# Reading a minibinder interface on YrbL

The starting design is a 63-residue minibinder that meets its target through a loop, a strand and a helix. The target is the PhoP regulatory network protein YrbL from Oleispira, or possibly one domain of it.

Target sequence: MNNEIYLTDELIVGKGRDRVCYQHPHDSNLCIKVSISDNKQSKREVSYFNFLNKKNTDLSKISVFRGTVKTDKGLGYTFDLIRDYDKKVSKTLRQCLESQEFSIEWIQPQLNELKNYLISNKICVRDISPSNISCERTPNGVNLLIIDGVSNSNINPLTIRLQSLVNTSIDKAWKGLERKLARIDRALMSNNE

Starting design: MKFTLKVLRNAFGLIPWPKGDEVDAEDINKEKVKLEHDGIKMIYRKRTVRLFIKKGIVEIIKQ

The two are predicted to dock like this:
């Protein structure tokens, strides 16, 4: 008998272009990401997490890869599922901004902390978007974590190992995030102003 | 220019001060204002503060 995990639509916590993210039905602290077409994104992520683990990197602000599982929808890649202190699945920064639960100005200190964390720990992130940042509500505030997009280029492993190139890669990705945040803000403000 | 904002509602995620606080506001430039109270300094766009006023989150207190 295969020890297969069955994934229902009620377990879906996120759906992207390349992967669907399900709550793990047997471990509330995990999610299962299943590729829609191929596993290239997940394989790049696993390769990079292996590198970061070898360096004993501080991964405290990252949803960490925890292994693979067989599912009825294909090979599943398990990651930390970020939950608020009340145990609800944490919303993404995009969700919090679009619902106007947060202002960009209010969350800016936590964004600065996240950027500094990436730089200090030399974690290369190819593409940062408001949908790839989770907002963990704590008793004292909000902690921001990267939940997707932690991967290296397939062709450029040298970039990850060189300190100055990692900083440049992070700065480039961060400028992309700022443009996406500005787009969300413009959409919210244009309705009445 | 300097003015004071009174916080009218608890607004976690928008401003860091609770209902009833009186927050010092000082224009930095044409687009931005500095809000400061209780050791916390935040920079907001003026249009964000105008939205907070429209939504009843804060109000300007004239001296």
């Amino acid at each position: 008998m295969n020890n297969e995990i069955y994934l229902t639509d009620e377990l879906i916590v996120g759906k992207g272009r390349d992967r669907v993210c399900y709550q793990h039905p047997h471990d509330s602290n995990l999610c299962i990401k299943v590729s829609i077409s191929d596993n290239k994104q997940s394989k790049r992520e696993v390769s990079y997490f292996n590198f970061l683990n070898k360096k004993n990197t501080d991964l405290s602000k990252i949803s960490v890869f925890r292994g693979t599982v067989k599912t009825d929808k294909g090979l599943g890649y398990t990651f930390d599922l970020i939950r608020d202190y009340d145990k609800k699945v944490s919303k993404t920064l995009r969700q919090c901004l679009e619902s106007q639960e947060f202002s960009i100005e209010w969350i800016q200190p936590q964004l600065n902390e996240l950027k500094n964390y990436l730089i200090s720990n030399k974690i290369c992130v190819r593409d940062i978007s408001p949908s790839n940042i989770s907002c963990e509500r704590t008793p004292n505030g909000v902690n921001l974590l990267i939940i997707d997009g932690v991967s290296n280029s397939n062709i450029n492993p040298l970039t990850i190992r060189l300190q100055s190139l990692v900083n440049t890669s992070i700065d480039k990705a961060w400028k992309g995030l700022e443009r996406k945040l500005a787009r969300i803000d413009r959409a919210l403000m244009s309705n009445n102003e | 220019m300097k003015f004071t904002l009174k916080v009218l509602r608890n607004a976690f995620g928008l401003i860091p001060w609770p209902k009833g606080d009186e927050v010092d506001a000082e224009d930095i430039n044409k687009e931005k204002v500095k809000l400061e109270h209780d050791g916390i300094k935040m920079i907001y766009r003026k249009r964000t503060v105008r939205l907070f006023i429209k939504k009843g989150i804060v109000e300007i207190i004239k001296q």

The binder's loop, from Phe12 to Pro16, lies along target Phe102, Ser103 and Trp106. Its strand brings Met42, Tyr44 and Arg45 to the target helix carrying Glu105, Trp106 and Pro109. Its helix places Arg47 and Leu51 against target Met189, while Thr48 and Lys55 form hydrogen bonds.

Every structure, gain and loss described here is a computational estimate, not a measurement. Each candidate is made from, and compared with, the best design so far, called the parent sequence.

## 1. Y44H

Binder Tyr44, on the strand, rests against target Glu105. Can histidine take its place?

Prediction: The modelled interface deteriorates sharply. The candidate has no reliable placement on the target, perhaps because the smaller, more polar ring covers the glutamate's side chain less well.

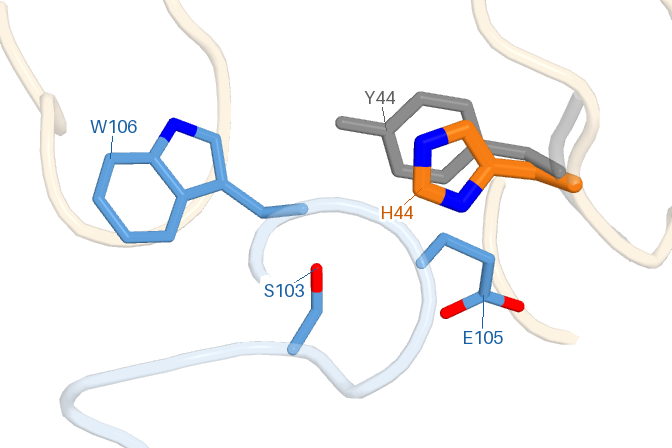
Y44H overlaid on the parent pose near target Ser103, Glu105 and Trp106, with the old side chain gray, the new one orange and target residues blue. These views use one predicted model apiece and draw its polar contacts as dashes; some don't hold up in repeat predictions, and the text doesn't count them.

## 2. M42F

On the same strand, binder Met42 touches target Trp106 and Pro109. What does an aromatic ring do here?

Prediction: Computed binding goes up. Phe42 keeps both contacts and adds target Glu105, probably because a broad, rigid ring covers this largely nonpolar patch better than a flexible chain. M42F joins the parent sequence.

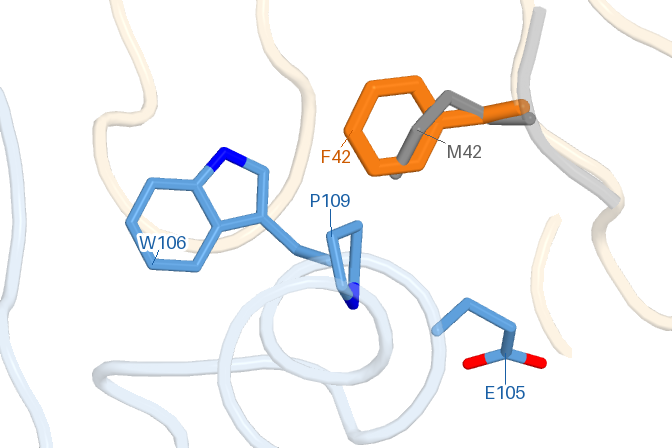
M42F with target Glu105, Trp106 and Pro109.

## 3. K55R

In the parent sequence, Lys55 on the binder's helix hydrogen-bonds to target Gln100 and Asn192. Is arginine interchangeable with it?

Prediction: The predicted effect is strongly negative. Although the charge is preserved, no dependable binding arrangement emerges. Arginine's wider tip may suit these two partners poorly in this particular sequence.

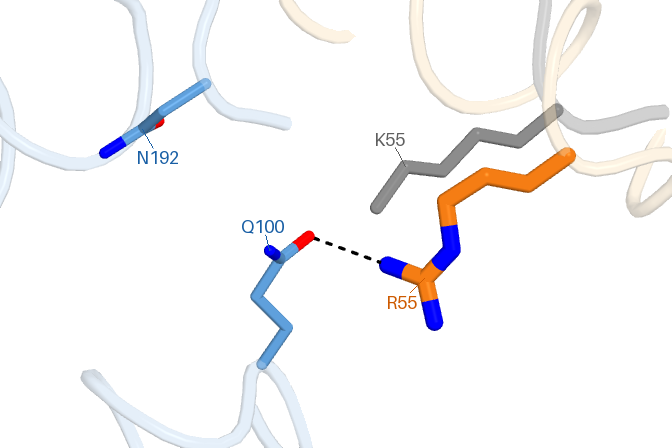
K55R with target Gln100 and Asn192.

## 4. I43M

Binder Ile43, on the strand, only grazes target Glu105. How does methionine fare there?

Prediction: The candidate comes out far behind in the prediction, with its position on the target uncertain. So faint a contact does not explain this. Branched isoleucine favors strands and may help hold its neighbors in place.

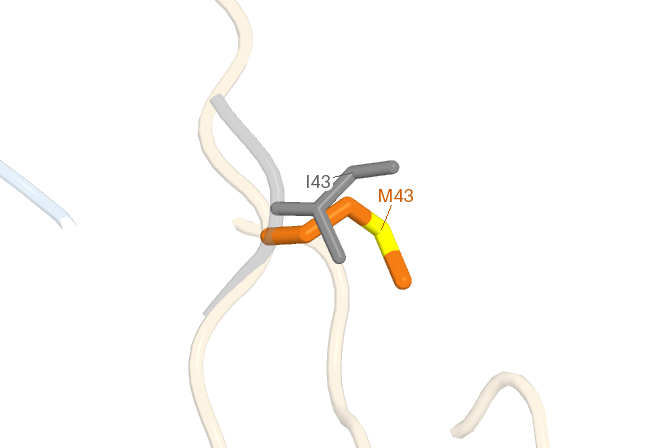
I43M, with no target residue close enough to be drawn.

## 5. Y44W

Binder Tyr44 still lies against target Glu105. What happens with a larger ring system?

Prediction: This substitution is predicted to weaken binding greatly, and the model cannot settle on a complex. Since both a smaller and a larger ring lose, the site seems to need a particular shape. Tyr44 stays.

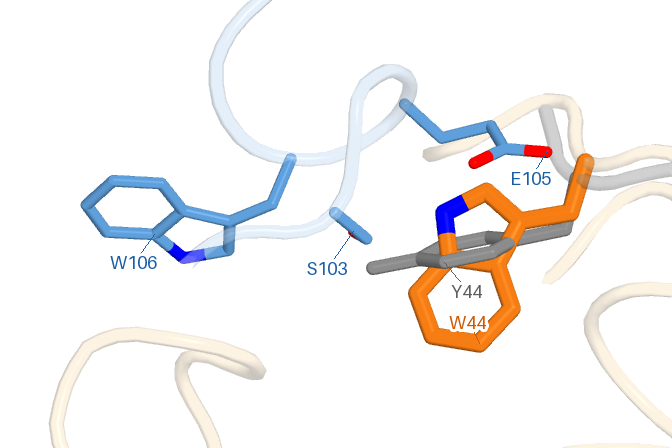
Y44W overlaid on the parent pose near target Ser103, Glu105 and Trp106.

## 6. I15E/P16V

In the binder's loop, Ile15 brushes target Trp106 and Pro16 sits firmly against it. What follows from putting glutamate and valine here?

Prediction: Computed binding drops steeply, leaving no trustworthy docking. Removing proline may loosen the loop, and glutamate brings charge near a nonpolar ring, but the two effects cannot be separated.

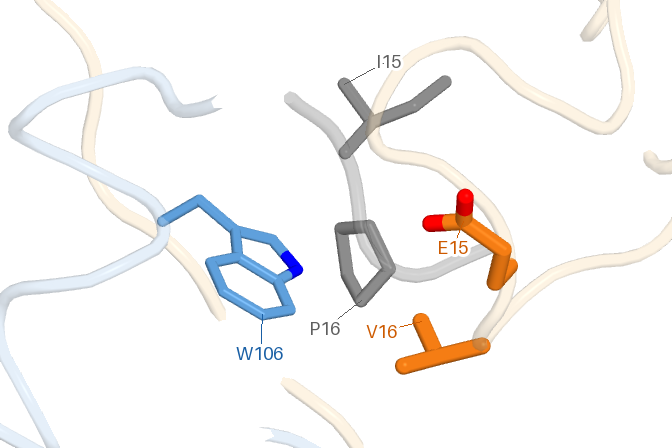
I15E/P16V overlaid on the parent pose beside target Trp106.

## 7. K55I

Binder Lys55 donates hydrogen bonds to target Gln100 and Asn192. Would a nonpolar side chain serve?

Prediction: The modelled interface deteriorates badly, so Lys55 stays. Ile55 makes only glancing contact with target Gln100. Its short hydrocarbon side chain can form neither hydrogen bond, which probably contributes to the loss.

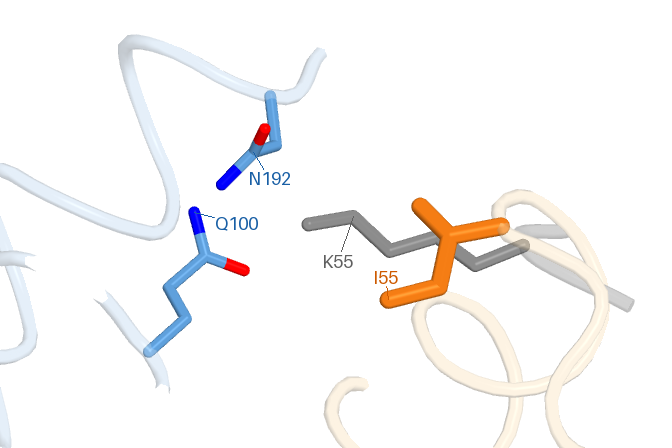
K55I with target Gln100 and Asn192.

## 8. G13V/T48H

Binder Gly13 forms a backbone-to-backbone hydrogen bond with target Ser103, while binder Thr48 touches and hydrogen-bonds to target Glu105. What do larger residues do at these positions?

Prediction: The candidate falls far behind in the prediction and cannot be placed with confidence. Valine may distort the loop backbone, or histidine may crowd the glutamate. Either could be responsible.

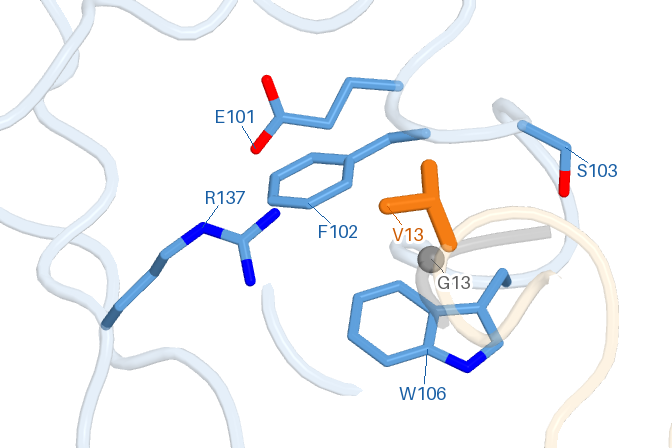
G13V overlaid on the parent pose near target Phe102, Ser103 and Trp106.

## 9. L14M/Y44F

Binder Leu14 nestles against target Phe102 and Ser103, and its backbone hydrogen-bonds to that serine. Binder Tyr44 covers target Glu105. How do two conservative substitutions behave together?

Prediction: The predicted effect is large and negative, with no convincing bound arrangement. The loss of leucine's branched shape or of tyrosine's hydroxyl could matter, but this pair cannot tell us which.

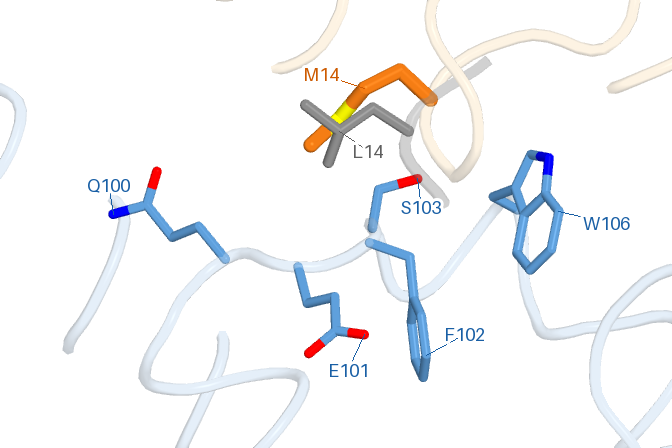
L14M with target Phe102, Ser103 and Trp106.

## 10. F12K/L14Q

Binder Phe12 contacts target Trp106, Arg137, Gly141 and Val142, and binder Leu14 meets target Phe102 and Ser103. What if both become polar?

Prediction: Computed binding goes down by a wide margin, and the docking becomes uncertain. The loop probably misses its nonpolar contacts, and lysine may also be repelled by target Arg137. Neither substitution can be blamed individually.

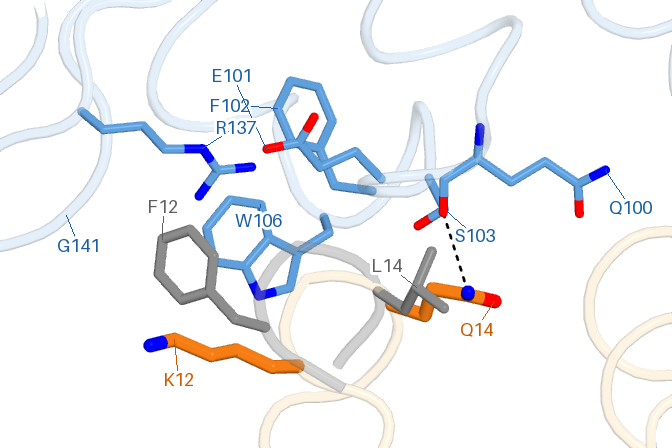
F12K/L14Q with target Phe102, Ser103, Trp106 and Arg137.

## 11. L14F

Binder Leu14 lies beside target Phe102 and Ser103. How does a second phenylalanine fit this spot?

Prediction: L14F is predicted to weaken binding severely, and no well-defined complex results. The ring may disturb the backbone's approach to target Ser103. Every candidate that replaces Leu14 loses, suggesting that shape matters as well as hydrophobicity, though only this one isolates the position.

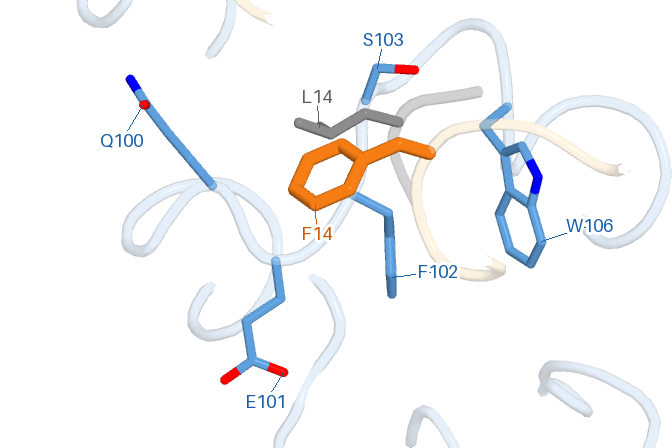
L14F with target Phe102, Ser103 and Trp106.

## 12. R47W/K55R

On the binder's helix, Arg47 forms a salt bridge with target Asp185 and leans on target Met189. Binder Lys55 bonds to target Gln100 and Asn192. What comes of changing both?

Prediction: The modelled interface improves, and both substitutions enter the parent sequence. Trp47 gives up the salt bridge but lies across target Leu188 and Met189, while Arg55 hydrogen-bonds to target Gln100 only. K55R alone loses heavily on the same parent, so R47W accounts for the turnaround, probably by covering more nonpolar surface. Whether Arg55 helps alongside it is untested.

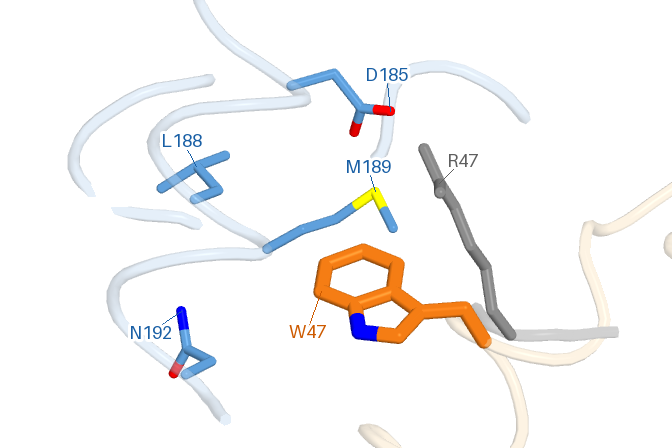
R47W with target Asp185, Leu188, Met189 and Asn192.

## 13. P18K

Binder Pro18 sits in a loop and has no lasting contact with the target. Does lysine make a difference there?

Prediction: The candidate comes out ahead in the prediction, and P18K is carried forward. Lys18 also makes no consistent contact, so the contacts do not explain the gain. An indirect effect through loop shape or charge is possible.

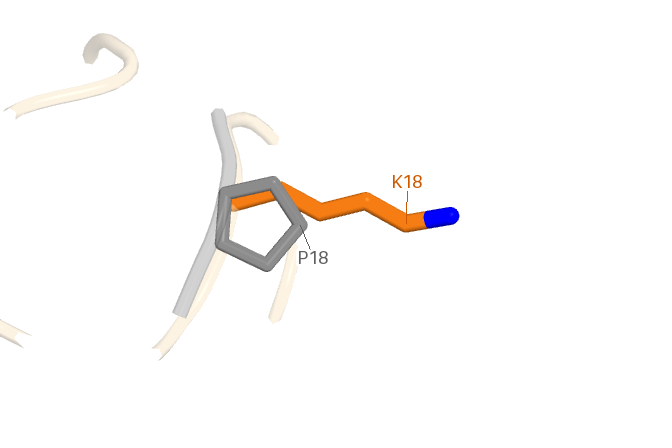
P18K, with no target residue close enough to be drawn.

## 14. Y44L

Binder Tyr44 remains against target Glu105. Can leucine stand in for the ring?

Prediction: Computed binding falls sharply. Leu44 still touches the glutamate, but binder Phe42 loses its contact with target Pro109. Together with the other substitutions here, this suggests that tyrosine's particular shape helps seat the whole strand.

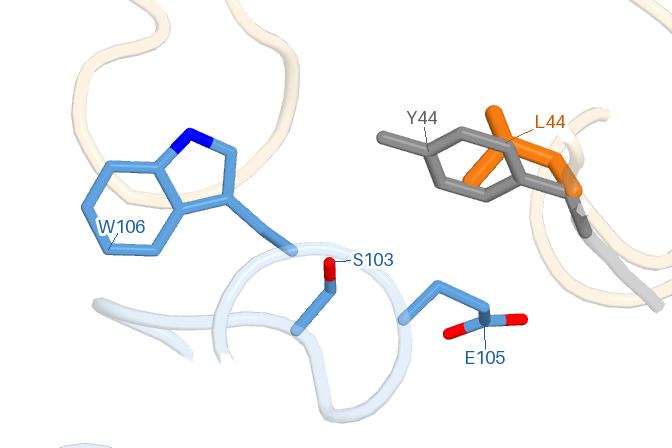
Y44L with target Ser103, Glu105 and Trp106.

## 15. F12P/W47R

Binder Phe12 spans target Trp106, Arg137, Gly141 and Val142, while binder Trp47 covers target Leu188 and Met189. What happens with proline at the first position and the original arginine at the second?

Prediction: The predicted effect is negative, and the parent sequence stands. Pro12 merely skims target Glu101. Arg47 regains the salt bridge with target Asp185 and keeps target Met189, but loses Leu188. Binder Lys54 gains a hydrogen bond to the backbone of target Asn192. These polar gains apparently fail to offset the removal of two aromatic side chains, whose separate contributions are unresolved.

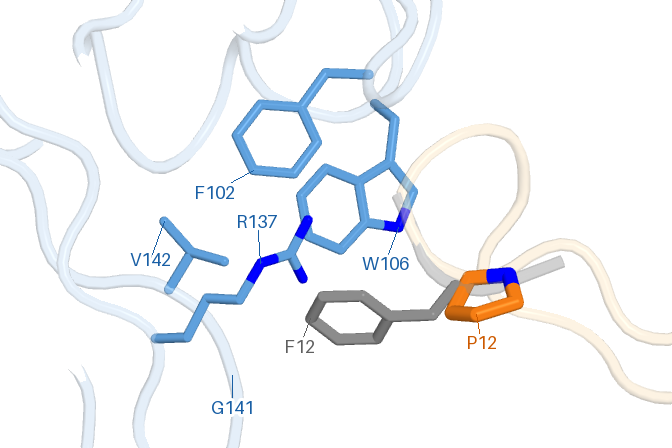
F12P with target Trp106, Arg137, Gly141 and Val142.

## What the target wants

The best design is candidate 13, carrying P18K/M42F/R47W/K55R. It comes out far ahead of the starting design in the prediction, and its interface is modelled with confidence.

Final design: MKFTLKVLRNAFGLIPWKKGDEVDAEDINKEKVKLEHDGIKFIYRKWTVRLFIKRGIVEIIKQ

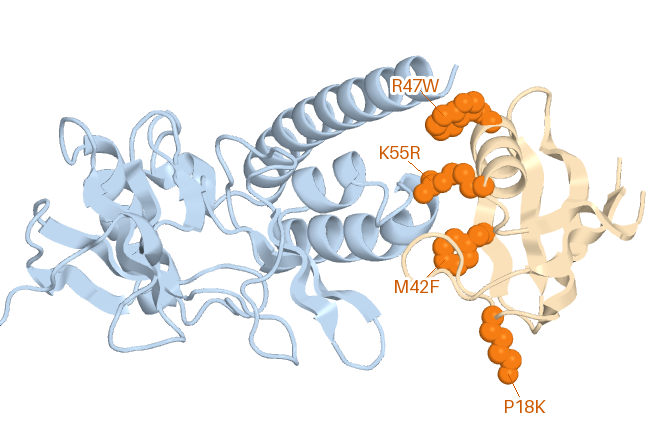
The final complex, with the target pale blue, the binder pale orange and the side chains that differ from the start as orange spheres.

The predictions favor aromatic side chains on the target's nonpolar patches: binder Phe12 by target Trp106 and Val142, Phe42 over target Trp106 and Pro109, and Trp47 across target Leu188 and Met189. They also favor keeping binder Gly13, Leu14 and Pro16, which hold the loop against target Ser103 and Trp106.

Target Glu105 is the polar hub, covered by binder Tyr44 and hydrogen-bonded by binder Thr48 and the backbone of Arg45. That arginine, never varied, also forms salt bridges with target Glu105 and Asp185. Binder position 55 appears to need a long hydrogen-bond donor for target Gln100, with arginine favored only in the company of Trp47. Binder Lys18 is preferred without a clear structural reason.

The predictions argue against replacing binder Tyr44 or Leu14, making the loop's nonpolar contacts polar, or putting a short hydrophobic residue at position 55. They also warn against assuming that a position with little contact, such as binder Ile43, is free to change.